# Substitutions in a minibinder against a DSP-PTPase phosphatase

The target was the DSP-PTPase phosphatase fused to NAD+ Kinase domain-containing protein from Alphaproteobacteria.

Target sequence, possibly a single domain: MSAAAVVIAVALLLPGKSAGEAPFADALGSLVEHYDRRTPAIASSGEIRENAYGRLAELGFESILDLRVPEEGAEKEKLDVEARGMRYFNIPMGYAIPSEEEIAQFKRIVEDAENLPLLFHGVFANRAGSMWALYRARGGIPVEQAYEEGRTAGLKGRRATAVREALGLE

Starting binder sequence: MKKEDLKTEKDKYDMMFGIAKGIMKNIKGEDGDPDKEVEVTEEEMLKIVSEDPLPDEEKEEIAKFMLEFFKEHKEEIQKIIQSF

In silico complex, binder last:
Amino acid sequence: MSAAAVVIAVALLLPGKSAGEAPFADALGSLVEHYDRRTPAIASSGEIRENAYGRLAELGFESILDLRVPEEGAEKEKLDVEARGMRYFNIPMGYAIPSEEEIAQFKRIVEDAENLPLLFHGVFANRAGSMWALYRARGGIPVEQAYEEGRTAGLKGRRATAVREALGLE
Amino acid sequence: MKKEDLKTEKDKYDMMFGIAKGIMKNIKGEDGDPDKEVEVTEEEMLKIVSEDPLPDEEKEEIAKFMLEFFKEHKEEIQKIIQSF
Repeated sequence: MSAAAVVIAVALLLPGKSAGEAPFADALGSLVEHYDRRTPAIASSGEIRENAYGRLAELGFESILDLRVPEEGAEKEKLDVEARGMRYFNIPMGYAIPSEEEIAQFKRIVEDAENLPLLFHGVFANRAGSMWALYRARGGIPVEQAYEEGRTAGLKGRRATAVREALGLE
Repeated sequence: MKKEDLKTEKDKYDMMFGIAKGIMKNIKGEDGDPDKEVEVTEEEMLKIVSEDPLPDEEKEEIAKFMLEFFKEHKEEIQKIIQSF
């Protein structure tokens, strides 16, 4: 085994992360609000603190998917994300639950293996929870389970009611 | 801080977002219901301002301005809270 192969193997075993997977919440502390994994490769959250982007890159995130509108800082986040070698995507979501077009865009992004591991986020994880619930249901997950996953991710209030209605739940 | 310091629509919108975010963090809490209307006192607004590294006297002046701004734009700020 050459010295180059040994160096590569050591670099791939960096602390706090399995290769190709999103970190567990312990690795991020308070840097990312309401953070947890949805799958081994996809995580959801609320707000990312300004000083978190370096740590996210160190932990091996390939992509950040921002669900916020421009007024919430999407342009600045794009710069911070790309400066650290990650990909940036934006699906600006407003007040309502995501449209079918927004869900389809989300699906295309998170199912492209080159974008993984990926963190998608809003401010208080509510938009993130609504997107996740609807994405999962459209992918064939039983609607009660999809809803519960959305709630765990941060879905709440009127948006949660709207998601229940969209899923045919009471 | 004074009314004329908010000269553009972007400046006004940034203030609304800042207040909305502060209400969720400091008054309702992260688990608070974004759809429940909230009444904000000067003391509660001071909690929001106190996250900034400013002298206490300036914080009181800013809190009074922000409370008046909140009252003037309450419906818009509530819609922003609901969008979170």

All structures and outcomes below were computed predictions, and none was measured in a laboratory.

## Candidate 1

Lys25 to Arg with Asp33 to Glu seemed to hurt predicted binding relative to the template (the best design so far, initially the starting binder). Lys25, in helix 1, had rested against target Phe124, while loop residue Asp33 only grazed target Gly157. Both substitutions preserved charge, yet the complex could no longer be modelled reliably, which the old contacts did not explain.

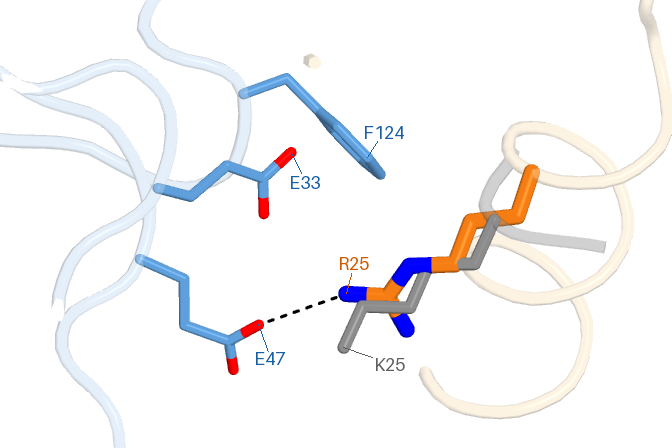
Lys25 to Arg near target Glu33, Glu47 and Phe124, with the old side chain gray, the new one orange and target residues blue. Only one of the repeated predictions is pictured each time, with dashes for its possible hydrogen bonds; the discussion ignores those that don't recur across predictions.

## Candidate 2

After Phe17 to His and Glu30 to Arg, modelled binding moved upward, and this candidate became the template. In helix 1, Phe17 had lain against target Glu71 and Glu72; His17 left Glu71 but hydrogen-bonded to Glu72, plausibly because a polar ring suits a carboxylate better. In the loop, Arg30 kept the hydrogen bond to target His34 but lost the backbone hydrogen bond to target Lys156. Neither substitution was tested alone.

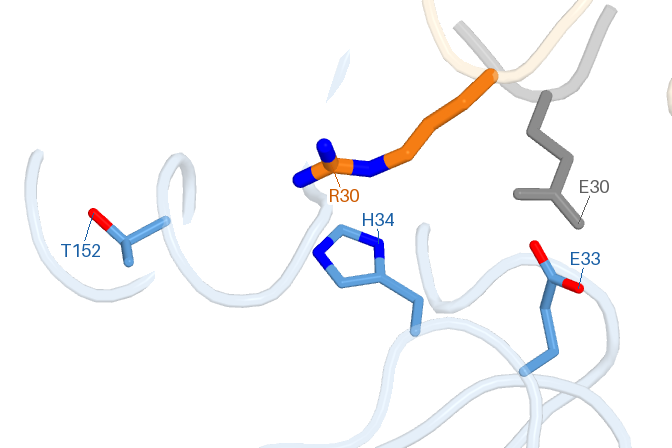
Glu30 to Arg beside target Glu33, His34 and Thr152.

## Candidate 3

Tyr13 to Ala with Lys79 to Arg was a predicted loss for binding. Truncating Tyr13 in helix 1 removed its contact with target Glu71, and binder His17 lost its hydrogen bond to target Glu72. Position 79, in helix 3, made no lasting contact as either residue. A new backbone hydrogen bond from binder Phe84 to target Arg127 apparently did not compensate.

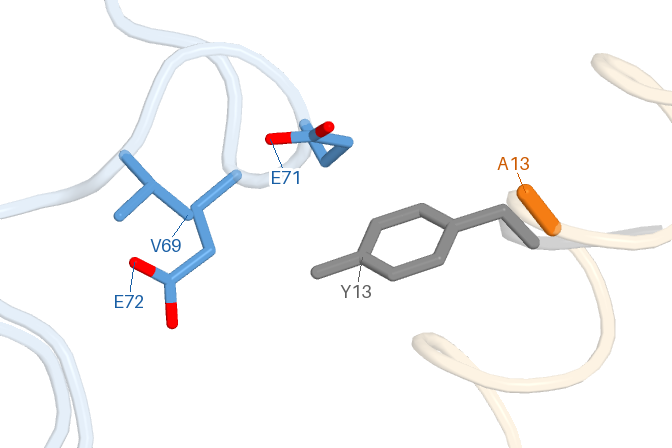
Tyr13 to Ala near target Val69, Glu71 and Glu72.

## Candidate 4

Lys21 to Pro with Lys79 to Arg was predicted to hurt binding severely, and no dependable complex emerged. Lys21 had formed a salt bridge with target Glu47 and touched target Val123. Proline removed that charge and probably distorted helix 1. It was the likelier cause, since candidate 3 had still docked with Arg79.

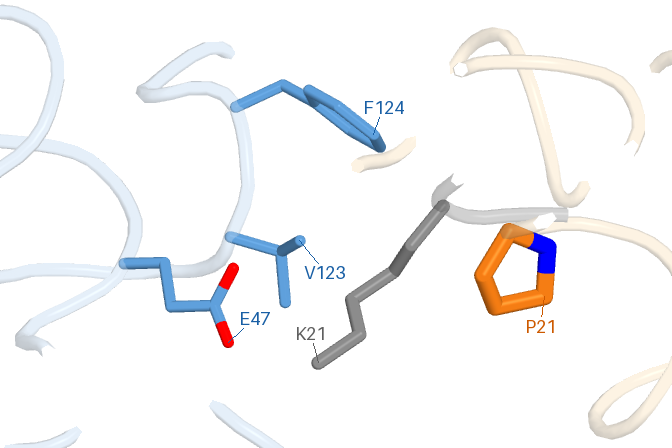
Lys21 to Pro near target Glu47, Val123 and Phe124.

## Candidate 5

With Lys21 to Phe and Ser83 to Met, modelled binding rose sharply, and both substitutions entered the template. Phe21 gave up the salt bridge but spread across target Glu33, Glu47, Val123 and Phe124. Met83, in helix 3, kept contact with target Tyr95 and backbone hydrogen bonds to target Arg127 and Arg159, while also reaching target Val69, Glu72 and Gly94.

Elsewhere, binder Lys25 formed a salt bridge with target Glu33, His17 reached target Val123, and Pro34 met target Gly157. Greater burial of nonpolar surface probably explained the gain, although the share of each substitution was unknown.

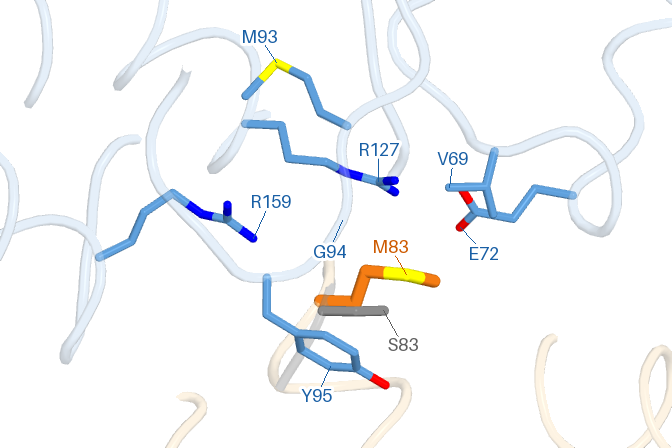
Ser83 to Met among target Val69, Glu72, Gly94, Tyr95, Arg127 and Arg159.

## Candidate 6

Tyr13 to Arg with Gln82 to Ala was a computed loss for binding. Ala82, in helix 3, still touched target Tyr95, but Arg13 did not hold target Glu71 despite its complementary charge. Binder His17 also came away from target Glu72 and Val123. Together with candidate 3, this suggested that the Tyr13 ring helped to seat that stretch of helix 1.

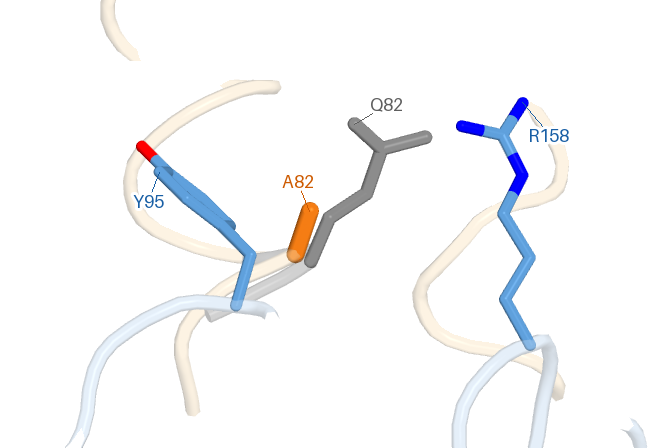
Gln82 to Ala near target Tyr95 and Arg158.

## Candidate 7

Met24 to Phe with Arg30 to Trp appeared to hurt predicted binding greatly. Phe24, in helix 1, kept the contact with target Phe124 and added target Lys156, whereas Trp30 lost target His34. Binder Pro34 left target Lys156 and Gly157, and His17 left target Val123. The bulky rings may have displaced the binder's loop.

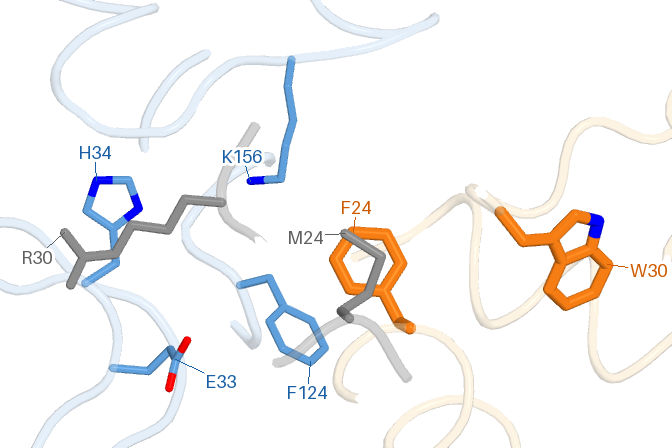
Met24 to Phe and Arg30 to Trp near target Glu33, His34, Phe124 and Lys156.

## Candidate 8

After Gln82 to Thr and Phe84 to Arg, modelled binding fell steeply, and the binder's placement became uncertain. Gln82 had touched target Tyr95, and the C-terminal Phe84 had covered target Val123 and Phe124. Arginine probably suited that hydrophobic patch poorly, especially near target Arg127, and β-branched threonine may have weakened the end of helix 3.

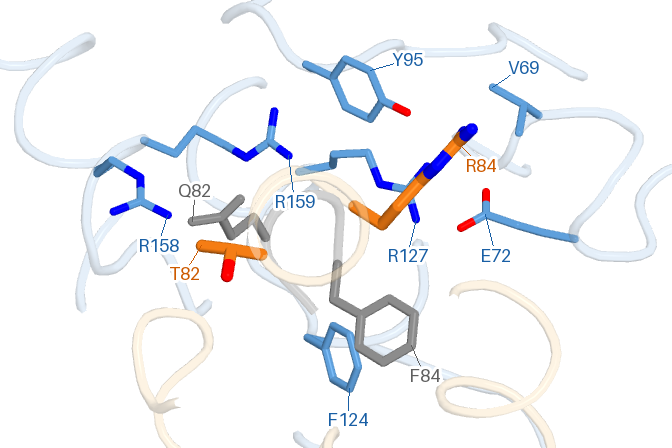
Phe84 to Arg and Gln82 to Thr near target Tyr95, Phe124, Arg127, Arg158 and Arg159.

## Candidate 9

His17 to Lys with Met24 to Glu was a large predicted loss for binding, leaving no trustworthy model of the complex. His17 had hydrogen-bonded to target Glu72 while touching target Val123, a double role that flexible lysine might not fill. Glu24 put a charge where methionine had met target Phe124. Either could have been responsible.

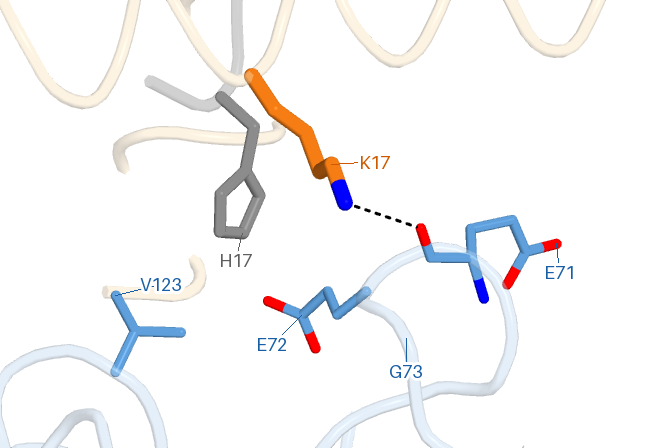
His17 to Lys near target Glu71, Glu72, Gly73 and Val123.

## Candidate 10

Arg30 to Met with Met83 to Leu seemed not to matter for predicted binding, and the template was retained. Met30 kept target His34 and added target Phe124. Leu83 lost target Val69 and Glu72 but leaned on target Arg127, preserving the Gly94 and Tyr95 contacts and the backbone hydrogen bonds. Either both substitutions were tolerated or their effects cancelled.

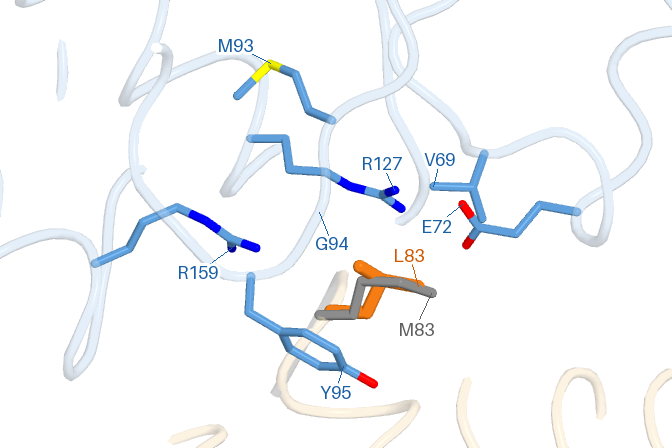
Met83 to Leu among target Val69, Glu72, Gly94, Tyr95, Arg127 and Arg159.

## Candidate 11

With Arg30 to Met and Gln82 to Arg, computed binding moved downward. Met30 made the same contacts as before and Arg82 still met target Tyr95, but binder Phe84 slipped off target Phe124. Comparison with candidate 10 pointed tentatively to Arg82, whose charge may have been unfavorable near target Arg158 and Arg159.

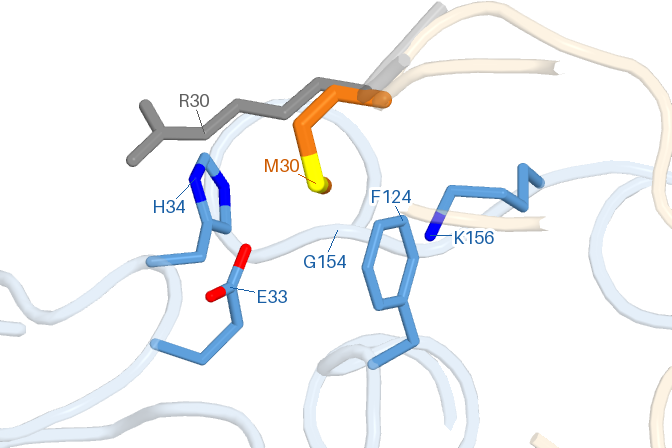
Arg30 to Met near target Glu33, His34, Phe124 and Lys156.

## Candidate 12

Phe21 to Leu with Pro34 to Ala was a major loss for predicted binding. The smaller Leu21 retained only target Phe124, and Ala34, in the loop, no longer held target Lys156 or Gly157. Binder Lys25 switched its salt bridge from target Glu33 to Glu47, and Arg30 gained a backbone hydrogen bond to target Lys156. These apparently could not offset the reduced packing, as binder His17 also left target Val123 and Met83 left target Tyr95.

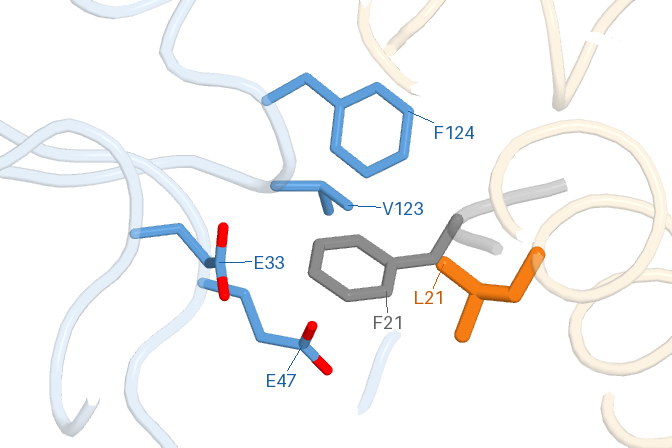
Phe21 to Leu near target Glu33, Glu47, Val123 and Phe124.

## Candidate 13

Met24 to Leu with Pro34 to Gln was predicted to hurt binding badly, and the binder found no well-defined position. Branched leucine may have fitted target Phe124 less well than methionine. Glutamine removed the rigid ring that had lain against target Lys156 and Gly157, possibly loosening the binder's loop.

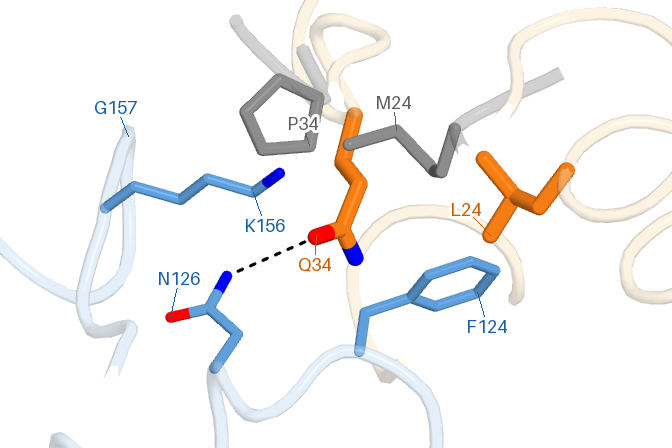
Pro34 to Gln and Met24 to Leu near target Phe124, Asn126, Lys156 and Gly157.

## Candidate 14

After Lys79 to His and Phe84 to Ile, modelled binding improved, and both substitutions were carried forward. Lys79 had only brushed target Tyr95, whereas His79 settled against it. Ile84 kept the hydrophobic contact with target Val123 and Phe124 and added a main-chain hydrogen bond with the Phe124 backbone, perhaps because its smaller side chain allowed a closer approach. Binder Met83 lost target Val69. Credit could not be divided between the substitutions.

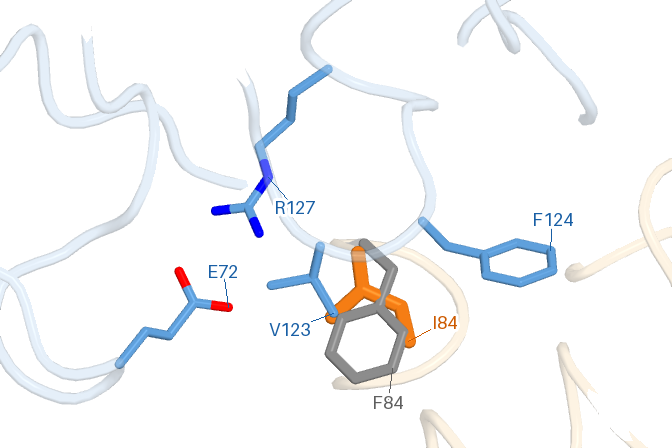
Phe84 to Ile near target Glu72, Val123, Phe124 and Arg127.

## Candidate 15

Met24 to Phe with Gln82 to Thr was a large computed loss for binding, with no reliable docked structure. Met24 had rested against target Phe124, while Gln82 now only skirted target Tyr95, Asn126, Arg158 and Arg159. Each substitution had appeared in an earlier unfavorable pair, so crowding at position 24 and a weakened helix at position 82 both remained plausible.

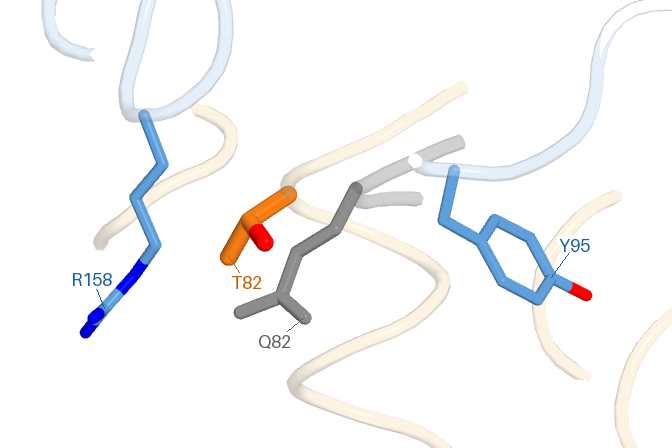
Gln82 to Thr near target Tyr95 and Arg158.

## Resulting design and target preferences

Candidate 14 was the best overall, with a confidently modelled interface and predicted binding far above that of the start. It carried Phe17 to His, Lys21 to Phe, Glu30 to Arg, Lys79 to His, Ser83 to Met and Phe84 to Ile.

Final binder sequence: MKKEDLKTEKDKYDMMHGIAFGIMKNIKGRDGDPDKEVEVTEEEMLKIVSEDPLPDEEKEEIAKFMLEFFKEHKEEIQHIIQMI

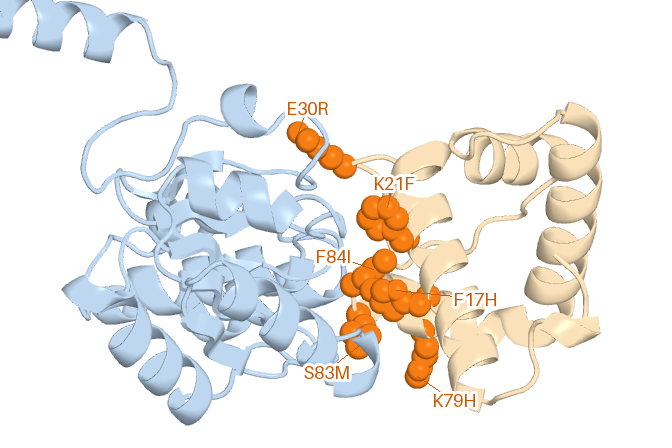
The whole final complex, with the target pale blue, the binder pale orange and side chains that differ from the start as orange spheres.

The predictions favored hydrophobic coverage of target Val123 and Phe124, using an aromatic ring at binder position 21, methionine at 24 and a compact nonpolar residue at 84. Near target Glu71 and Glu72, they favored the polar rings of binder Tyr13 and His17. Around target Tyr95, they favored binder His79 and methionine or leucine at 83, whose backbone bonded to target Arg127 and Arg159.

At the edges, the preferred design paired binder Lys25 with target Glu33, Arg30 with target His34, and Pro34 with target Lys156 and Gly157. Binder Asp35, never varied, formed a salt bridge with target Arg158.

The predictions disfavored proline within helix 1, charge at positions 24 or 84, tryptophan at 30, and every tested replacement of Tyr13, Met24, Pro34 or Gln82. Because substitutions always came in pairs, these single-position preferences remained inferences.